Substitutions in a minibinder against a siderophore-interacting protein domain

The target is a siderophore-interacting protein C-terminal domain-containing protein from the Terrabacteria group, and the sequence used here may be just one domain of it.

Target sequence: MAPSRQQPSDRVLIAGAVEDLPEIHRLLEDLPETAYGQVFVEVALEEQVRILPAPPNVTVSWLVRSERPSDVPSLCFADHGEALAAAVLAWTAEWCLADSEPTTSVWIGCSDSPWIDQTRAAVQVELTAAGQDVQVEFGG

The site is built mostly from loops. The target's A44 and L45 follow a strand residue, V43, and are joined by R65, S66 and a stretch running from P73 to H80 that includes C76 and F77. Helices contribute V18, E19, E47 and Q48, so the surface mixes nonpolar side chains with charged and polar groups.

The binder is a helical miniprotein of 68 residues, with this starting sequence: MSVEEYAARLGRGGAKVLQLALRFYERKPGDPRATLEELREWLDPADRERLERRLEEMAEFFEELRRR

A model of the two together, with the target as the first chain:
Amino acid sequence: MAPSRQQPSDRVLIAGAVEDLPEIHRLLEDLPETAYGQVFVEVALEEQVRILPAPPNVTVSWLVRSERPSDVPSLCFADHGEALAAAVLAWTAEWCLADSEPTTSVWIGCSDSPWIDQTRAAVQVELTAAGQDVQVEFGG
Amino acid sequence: MSVEEYAARLGRGGAKVLQLALRFYERKPGDPRATLEELREWLDPADRERLERRLEEMAEFFEELRRR
Repeated sequence: MAPSRQQPSDRVLIAGAVEDLPEIHRLLEDLPETAYGQVFVEVALEEQVRILPAPPNVTVSWLVRSERPSDVPSLCFADHGEALAAAVLAWTAEWCLADSEPTTSVWIGCSDSPWIDQTRAAVQVELTAAGQDVQVEFGG
Repeated sequence: MSVEEYAARLGRGGAKVLQLALRFYERKPGDPRATLEELREWLDPADRERLERRLEEMAEFFEELRRR
């Protein structure tokens, strides 16, 4: 049986928190110029947003927890990983429904977040159900 | 010392953390320790040690604010 030939996918999803930025920088540096897709980076505060070089068709979205409500009533603002989880799930649902791309490279960091634990499982199920040949990696 | 004067001492990054802390304080007025503990637990794990001294300084400021 031939080894998996997950060639570098043109389509990527990279999601992480502020502690994942060094790995996210490395991942983006290794992407071809033809890469397209989405990066989500969750930070607690707006001043943690910074320049994150990426290929021209890869969109970087910063999710600032202090600007977002939480689904947990006792929290003032979004929990660690909460905004990231919501963004990843929304992106996956839209791409799986609107596109038959054969592969998507997925990297999800923000380890130690219960929100992200559930999200990783849901992403794998959703992409598999859509017929994607998926390589999901977990940081940390 | 006023909130504006304290914010100026902290610089731009510290002033933003102070603004966030004030929002937490508005939910539980009169309890500075609860405010700063909630903020500490809410911060990303990577930031907690980096901001520890600043959080301690803010606790003292909020105690002054509470006393009038």

All structures here are computed, and each verdict on binding is a prediction drawn from a modelled interface, not a measurement. Each mutant is compared with the baseline, meaning the best design so far. At first that is the starting design, which cannot be placed on the target with confidence.

1. W42V replaces a large aromatic side chain in the binder's third helix with a small, branched one. Since the starting pose is uncertain, we cannot say what the tryptophan touches. The W42V mutant is predicted to show weaker binding than the baseline, and it is set aside. Its own placement is also unreliable, so contacts cannot explain the loss, although valine offers less surface and is a poor helix former.

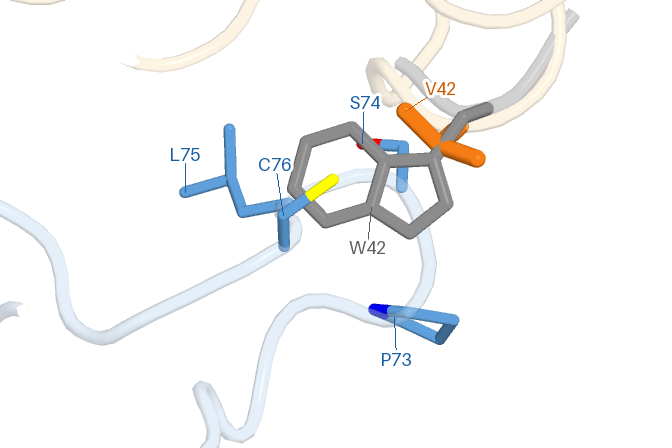
W42V near target P73, S74, L75 and C76, with the old binder laid onto the new pose, the old side chain gray, the new one orange and target residues blue. Each close-up shows one of several predicted models, with close polar atoms joined by dashes; the text counts only contacts that most of the models share.

2. L20A trims a leucine in the binder's second helix, with no partners yet assignable, to a methyl group. Once this substitution is made, the binder is predicted to bind about as before, and the baseline keeps its leucine. The mutant has no convincing pose either, and a tie between two poorly placed designs says little about the position.

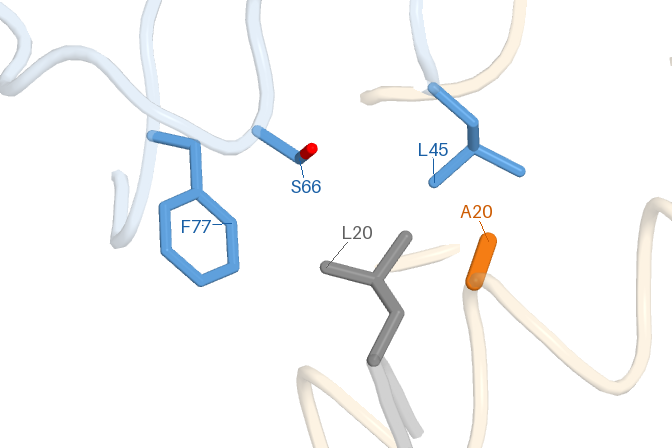
The binder's L20A substitution, shown with target L45, S66 and F77.

3. W42K puts a flexible, positively charged side chain in place of the binder's tryptophan, whose contacts are still undefined. With W42K, the modelled complex seems more loosely bound, so the baseline stands. No dependable arrangement emerges, and the idea that the ring is missed rests on chemistry alone.

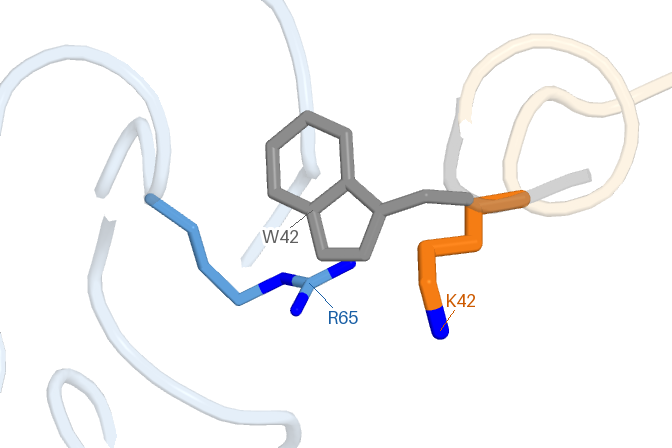
W42K and target R65, with the old binder superimposed on the new pose.

4. L43Y changes the loop just after the binder's third helix, exchanging a leucine of unknown contacts for a bulkier ring with a hydroxyl. This mutant is expected to bind more weakly than the baseline and is dropped. Its position on the target is too uncertain to offer a structural reason.

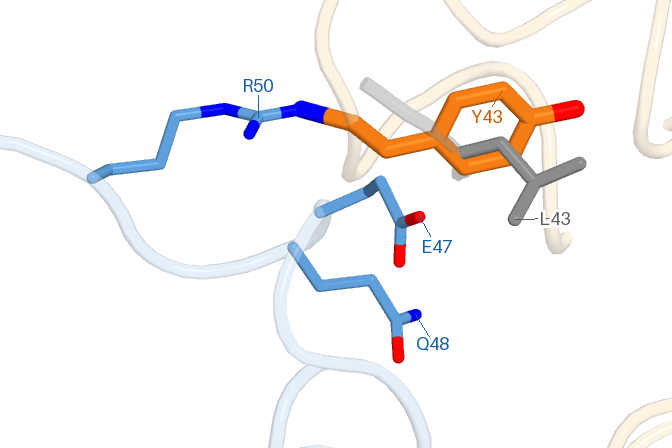
L43Y with target E47, Q48 and R50, the old binder laid onto the new pose.

5. W42L keeps binder position 42 hydrophobic but removes its rings, again with no trustworthy picture of what they touch. With leucine in place, the binder is predicted to hold the target more loosely, and tryptophan stays. The pose remains unresolved. Leucine suits a helix well, so poor helix formation is unlikely to be the common cause of the losses here.

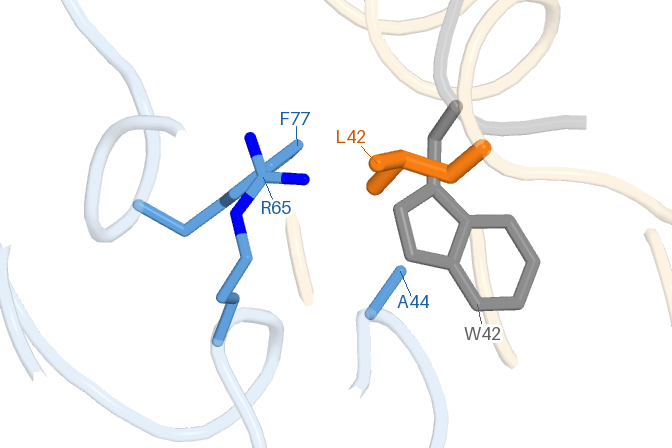
W42L with target A44, R65 and F77, the old binder overlaid on the new pose.

6. L39F puts an aromatic ring in the binder's third helix, about a turn before W42, replacing a leucine with no assignable contacts. With L39F, the modelled complex seems far more tightly bound, and this mutant becomes the baseline. The binder now has a well-defined pose, yet F39 makes no consistent contact with the target. The benefit is presumably indirect: the larger side chain may improve packing within the binder and so position the end of this helix and the following loop.

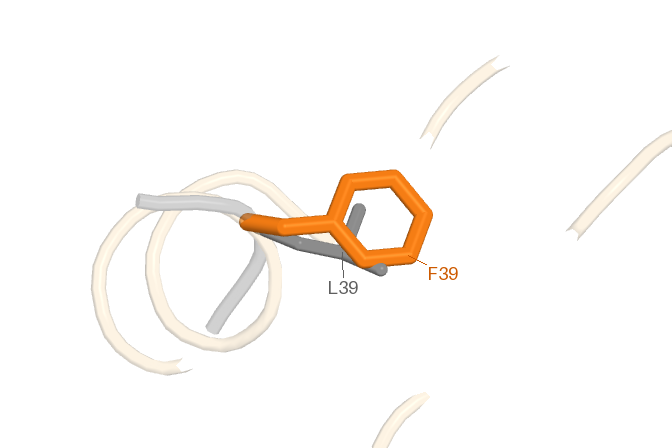
The binder's L39F substitution, with no target residue close enough to be drawn.

7. K16F and W42F are made together. In the baseline, the binder's K16, on the second helix, forms a salt bridge with target E46. Its W42 lies against target A44, L45, R65, S66 and F77, hydrogen bonding through its backbone to R65 and through its side chain to the backbone of A78. The double mutant is expected to bind far more weakly, and neither substitution is kept. It no longer docks convincingly. Phenylalanine can supply neither lysine's charge nor tryptophan's ring NH, so either change could be responsible.

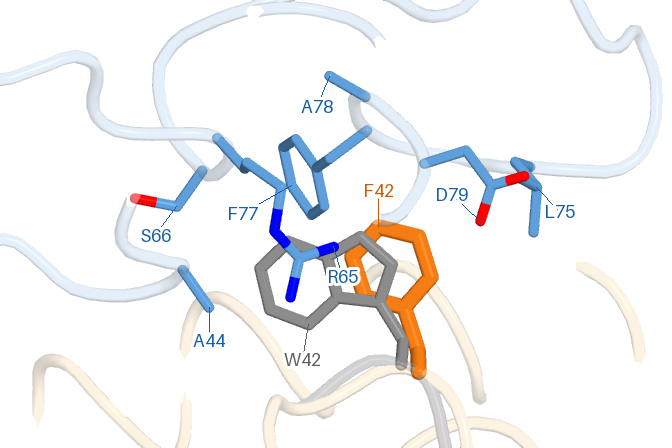
W42F, with the mutant laid onto the earlier design's pose, among target A44, R65, S66, F77 and A78.

8. R23K and L43A alter two binder residues with nonpolar partners: R23, in the second helix, rests on target F77, and L43 meets target L45. Once both are introduced, predicted binding is much looser, and the baseline is unchanged. The pose becomes uncertain. Lysine keeps the charge but lacks the flat guanidinium group that can lie against a ring, while alanine has little reach toward a neighboring leucine. Both are plausible costs, and this mutant cannot separate them.

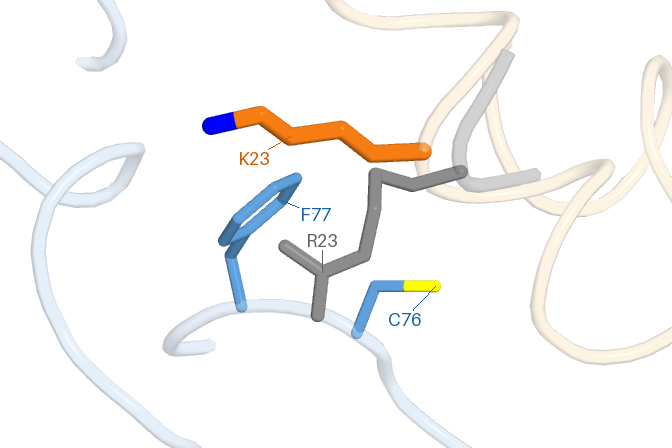
The binder's R23K substitution beside target C76 and F77.

9. R12P places a proline in the binder's second helix, where the arginine has no regular partner on the target. With R12P, the computed complex seems about as tightly bound, and the substitution is not carried forward. Proline likewise makes no lasting contact. It usually disrupts helices, but this position probably lies near enough to the start of the helix that the missing backbone NH matters little.

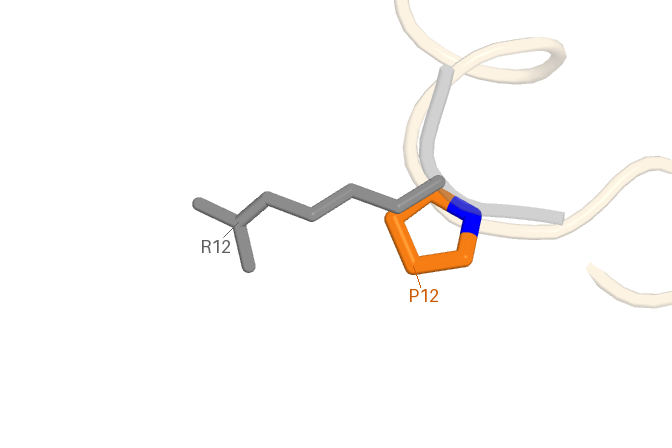
The binder's R12P substitution, with no target residue near enough to show.

10. P45R replaces a proline at the beginning of the binder's fourth helix, where it sits against target E19. The mutant is expected to show stronger binding, and it becomes the baseline, now carrying L39F and P45R. The new arginine hydrogen bonds to target E19 through its backbone. Proline has no amide hydrogen to donate, so the gain may come from freeing that group. A positive charge near the glutamate could also help, but no salt bridge is seen, and nothing shows that arginine in particular is needed.

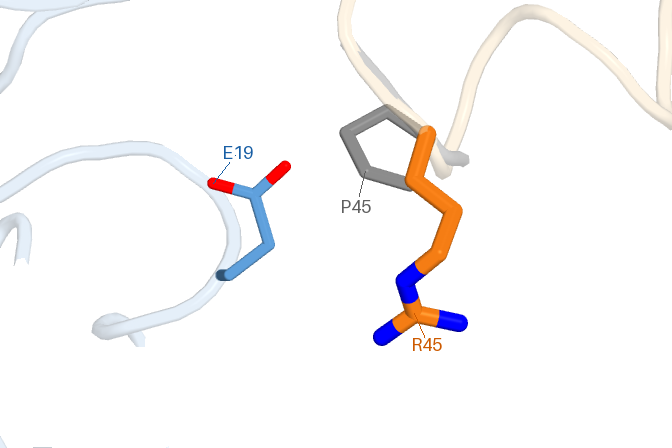
The binder's P45R substitution next to target E19.

11. V3I and W42K are combined. The binder's V3, in the first helix, has no persistent target contact, whereas W42 still lies among target A44, L45, R65, S66 and F77 and bonds to R65 and A78. With both substitutions in place, the binder is predicted to bind far more loosely, and both are discarded. No reliable pose survives. Lysine is the likelier cause, since it removes a well-connected ring, brings positive charge near target R65 and was unfavorable alone in mutant 3. A contribution from V3I cannot be excluded.

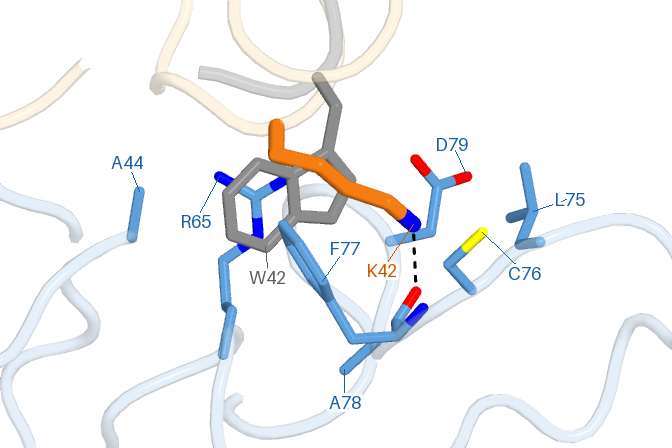
The binder's W42K substitution among target A44, R65, C76, F77 and A78.

12. W42H offers a smaller aromatic ring in place of the binder's indole, which spans target residues from A44 and L45 to F77 and bonds to the A78 backbone. With W42H, the modelled complex seems much more loosely bound, so tryptophan is retained. The mutant cannot be placed with confidence. Histidine can also donate a hydrogen bond, which suggests that a donor is not enough without the reach and nonpolar area of the indole.

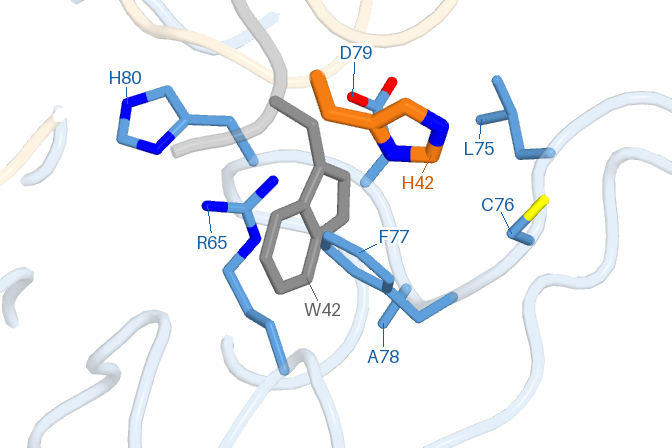
The binder's W42H substitution with target R65 and residues L75 through H80.

13. L43H puts a polar ring in the binder's loop, where leucine contacts target L45. This mutant is predicted to bind far more weakly than the baseline and is not kept. Its docking is ill defined, leaving no new contacts to inspect. Because the substitution is made alone, it shows that position 43 matters in its own right. The likely preference is for a medium-sized aliphatic side chain, which also fits the tyrosine mutant and the pair containing alanine.

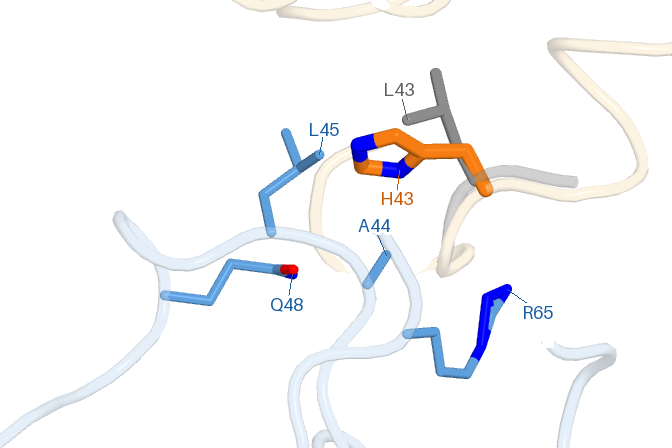
The binder's L43H substitution with target A44, L45, Q48 and R65.

14. D44S shortens and neutralizes the next residue in the binder's loop. The aspartate touches target V18 and A44, hydrogen bonds to the A44 backbone and forms a salt bridge with R65, though it also lies near the like charge of E19. Once serine is substituted, computed binding is much looser, and the baseline holds. Serine touches target H80 instead. Elsewhere, binder W42 and L43 lose target L45, binder R27 loses target S74, and binder L20 picks up target L45. This rearrangement suggests that the aspartate keeps the interface in register, a role that outweighs any repulsion from E19.

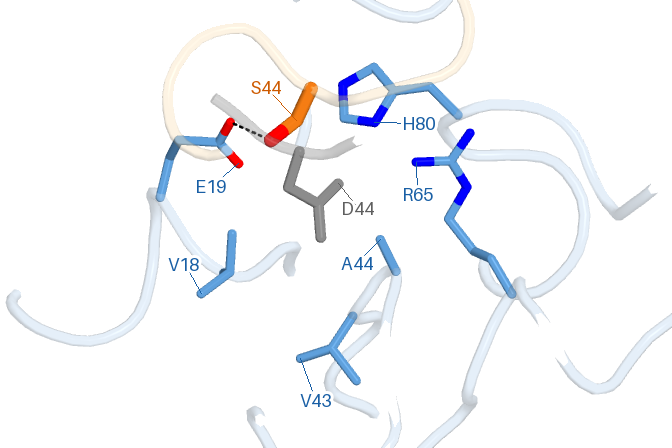
The binder's D44S substitution with target V18, E19, V43, A44, R65 and H80.

15. F24Y adds a hydroxyl to a ring on the binder's second helix that nestles against target C76 and F77. With F24Y, the predicted complex seems far more loosely bound, and phenylalanine stays. There is no longer a clear pose to examine. One reasonable inference is that the ring tip sits in a snug, nonpolar space, where a hydroxyl would clash or be buried without a partner.

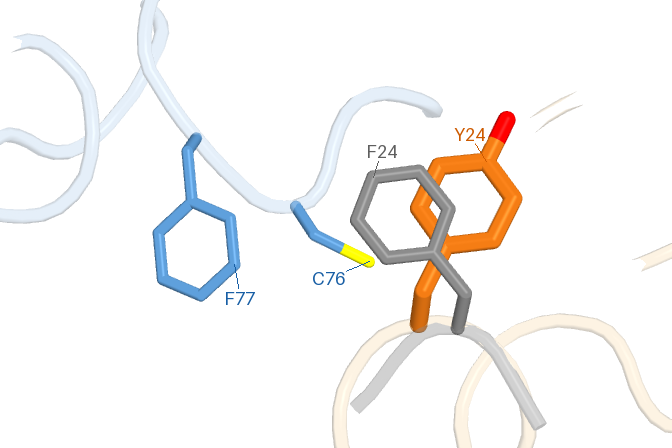
F24Y beside target C76 and F77, with the mutant laid onto the earlier design's pose.

16. W42Y exchanges the binder's indole, with its contacts to target A44, L45, R65, S66, F77 and A78, for a phenol. The mutant is expected to show much weaker binding than the baseline and is set aside. Its placement is again uncertain. Tyrosine is aromatic and can donate a hydrogen bond, but its outline and donor position differ. Like the other replacements, it probably cannot fill the space and reach the A78 backbone at once.

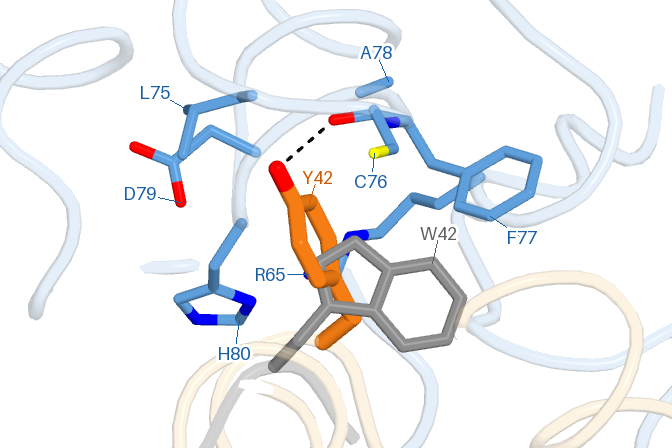
The binder's W42Y substitution with target R65, L75, C76, F77, A78, D79 and H80.

17. T35A and L51H change the binder's third and fourth helices. T35 has no stable contact with the target, and L51 only grazes target L45. Once the pair is introduced, the binder is predicted to bind more tightly, and both substitutions enter the baseline. A35 still has no regular partner, while H51 hydrogen bonds to target E47. Trading a marginal nonpolar contact for a polar one beside a glutamate is a plausible explanation. However, alanine also favors helices more than threonine does, and neither change is tested alone.

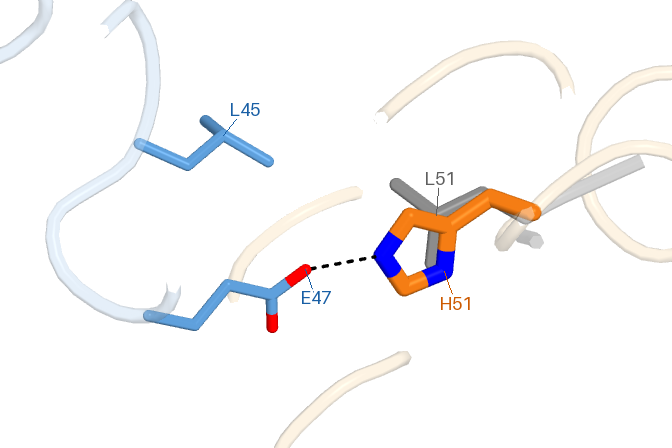
The binder's L51H substitution with target L45 and E47.

The best design of the series is mutant 17, which carries T35A, L39F, P45R and L51H. It has a confidently modelled interface and is predicted to bind far better than the starting design.

Final sequence: MSVEEYAARLGRGGAKVLQLALRFYERKPGDPRAALEEFREWLDRADRERHERRLEEMAEFFEELRRR

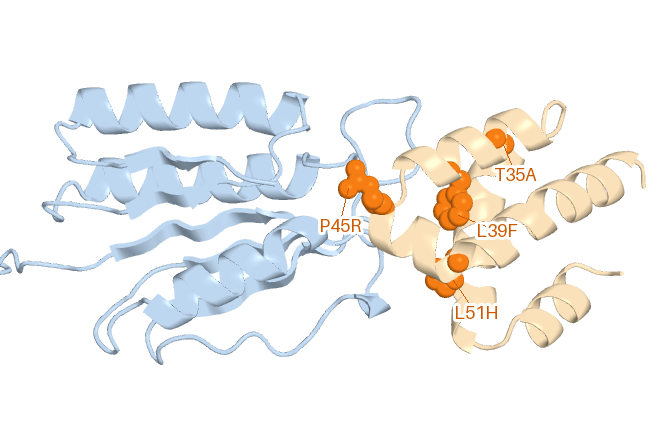
The whole final complex, with the target pale blue, the binder pale orange and the side chains that differ from the start shown as orange spheres.

For this target, the predictions favor an interface centered on binder positions 42 to 44. Position 42 calls for tryptophan, which in the final model lies against target A44, R65, S66 and F77 and hydrogen bonds to R65 and A78. Position 43 favors leucine against target L45. Position 44 favors aspartate, whose carboxylate engages both target R65 and the backbone of target A44.

The binder's second helix covers the target loop around F77. Here the models prefer phenylalanine to tyrosine at position 24. Binder L20 and R23 also contact target F77, and binder R27 reaches target P73, S74 and C76, but the requirements at these positions are less certain: L20 is varied only before a pose is established, R23 only in a pair, and R27 not at all.

Along the binder's fourth helix, the predictions favor polar groups suited to an acidic edge. A free backbone NH at position 45 serves target E19, binder R50 and H51 pair with target E47, and binder D47 bonds to target Q48. The support for H51 is shared with A35. Away from direct contact, phenylalanine at binder position 39 is strongly favored over leucine, perhaps because it braces the binding surface.

The changes to avoid, on these predictions, are any smaller side chain at binder position 42, even an aromatic one, a polar ring at 43, loss of the carboxylate at 44, a hydroxyl on the ring at 24, and proline at 45.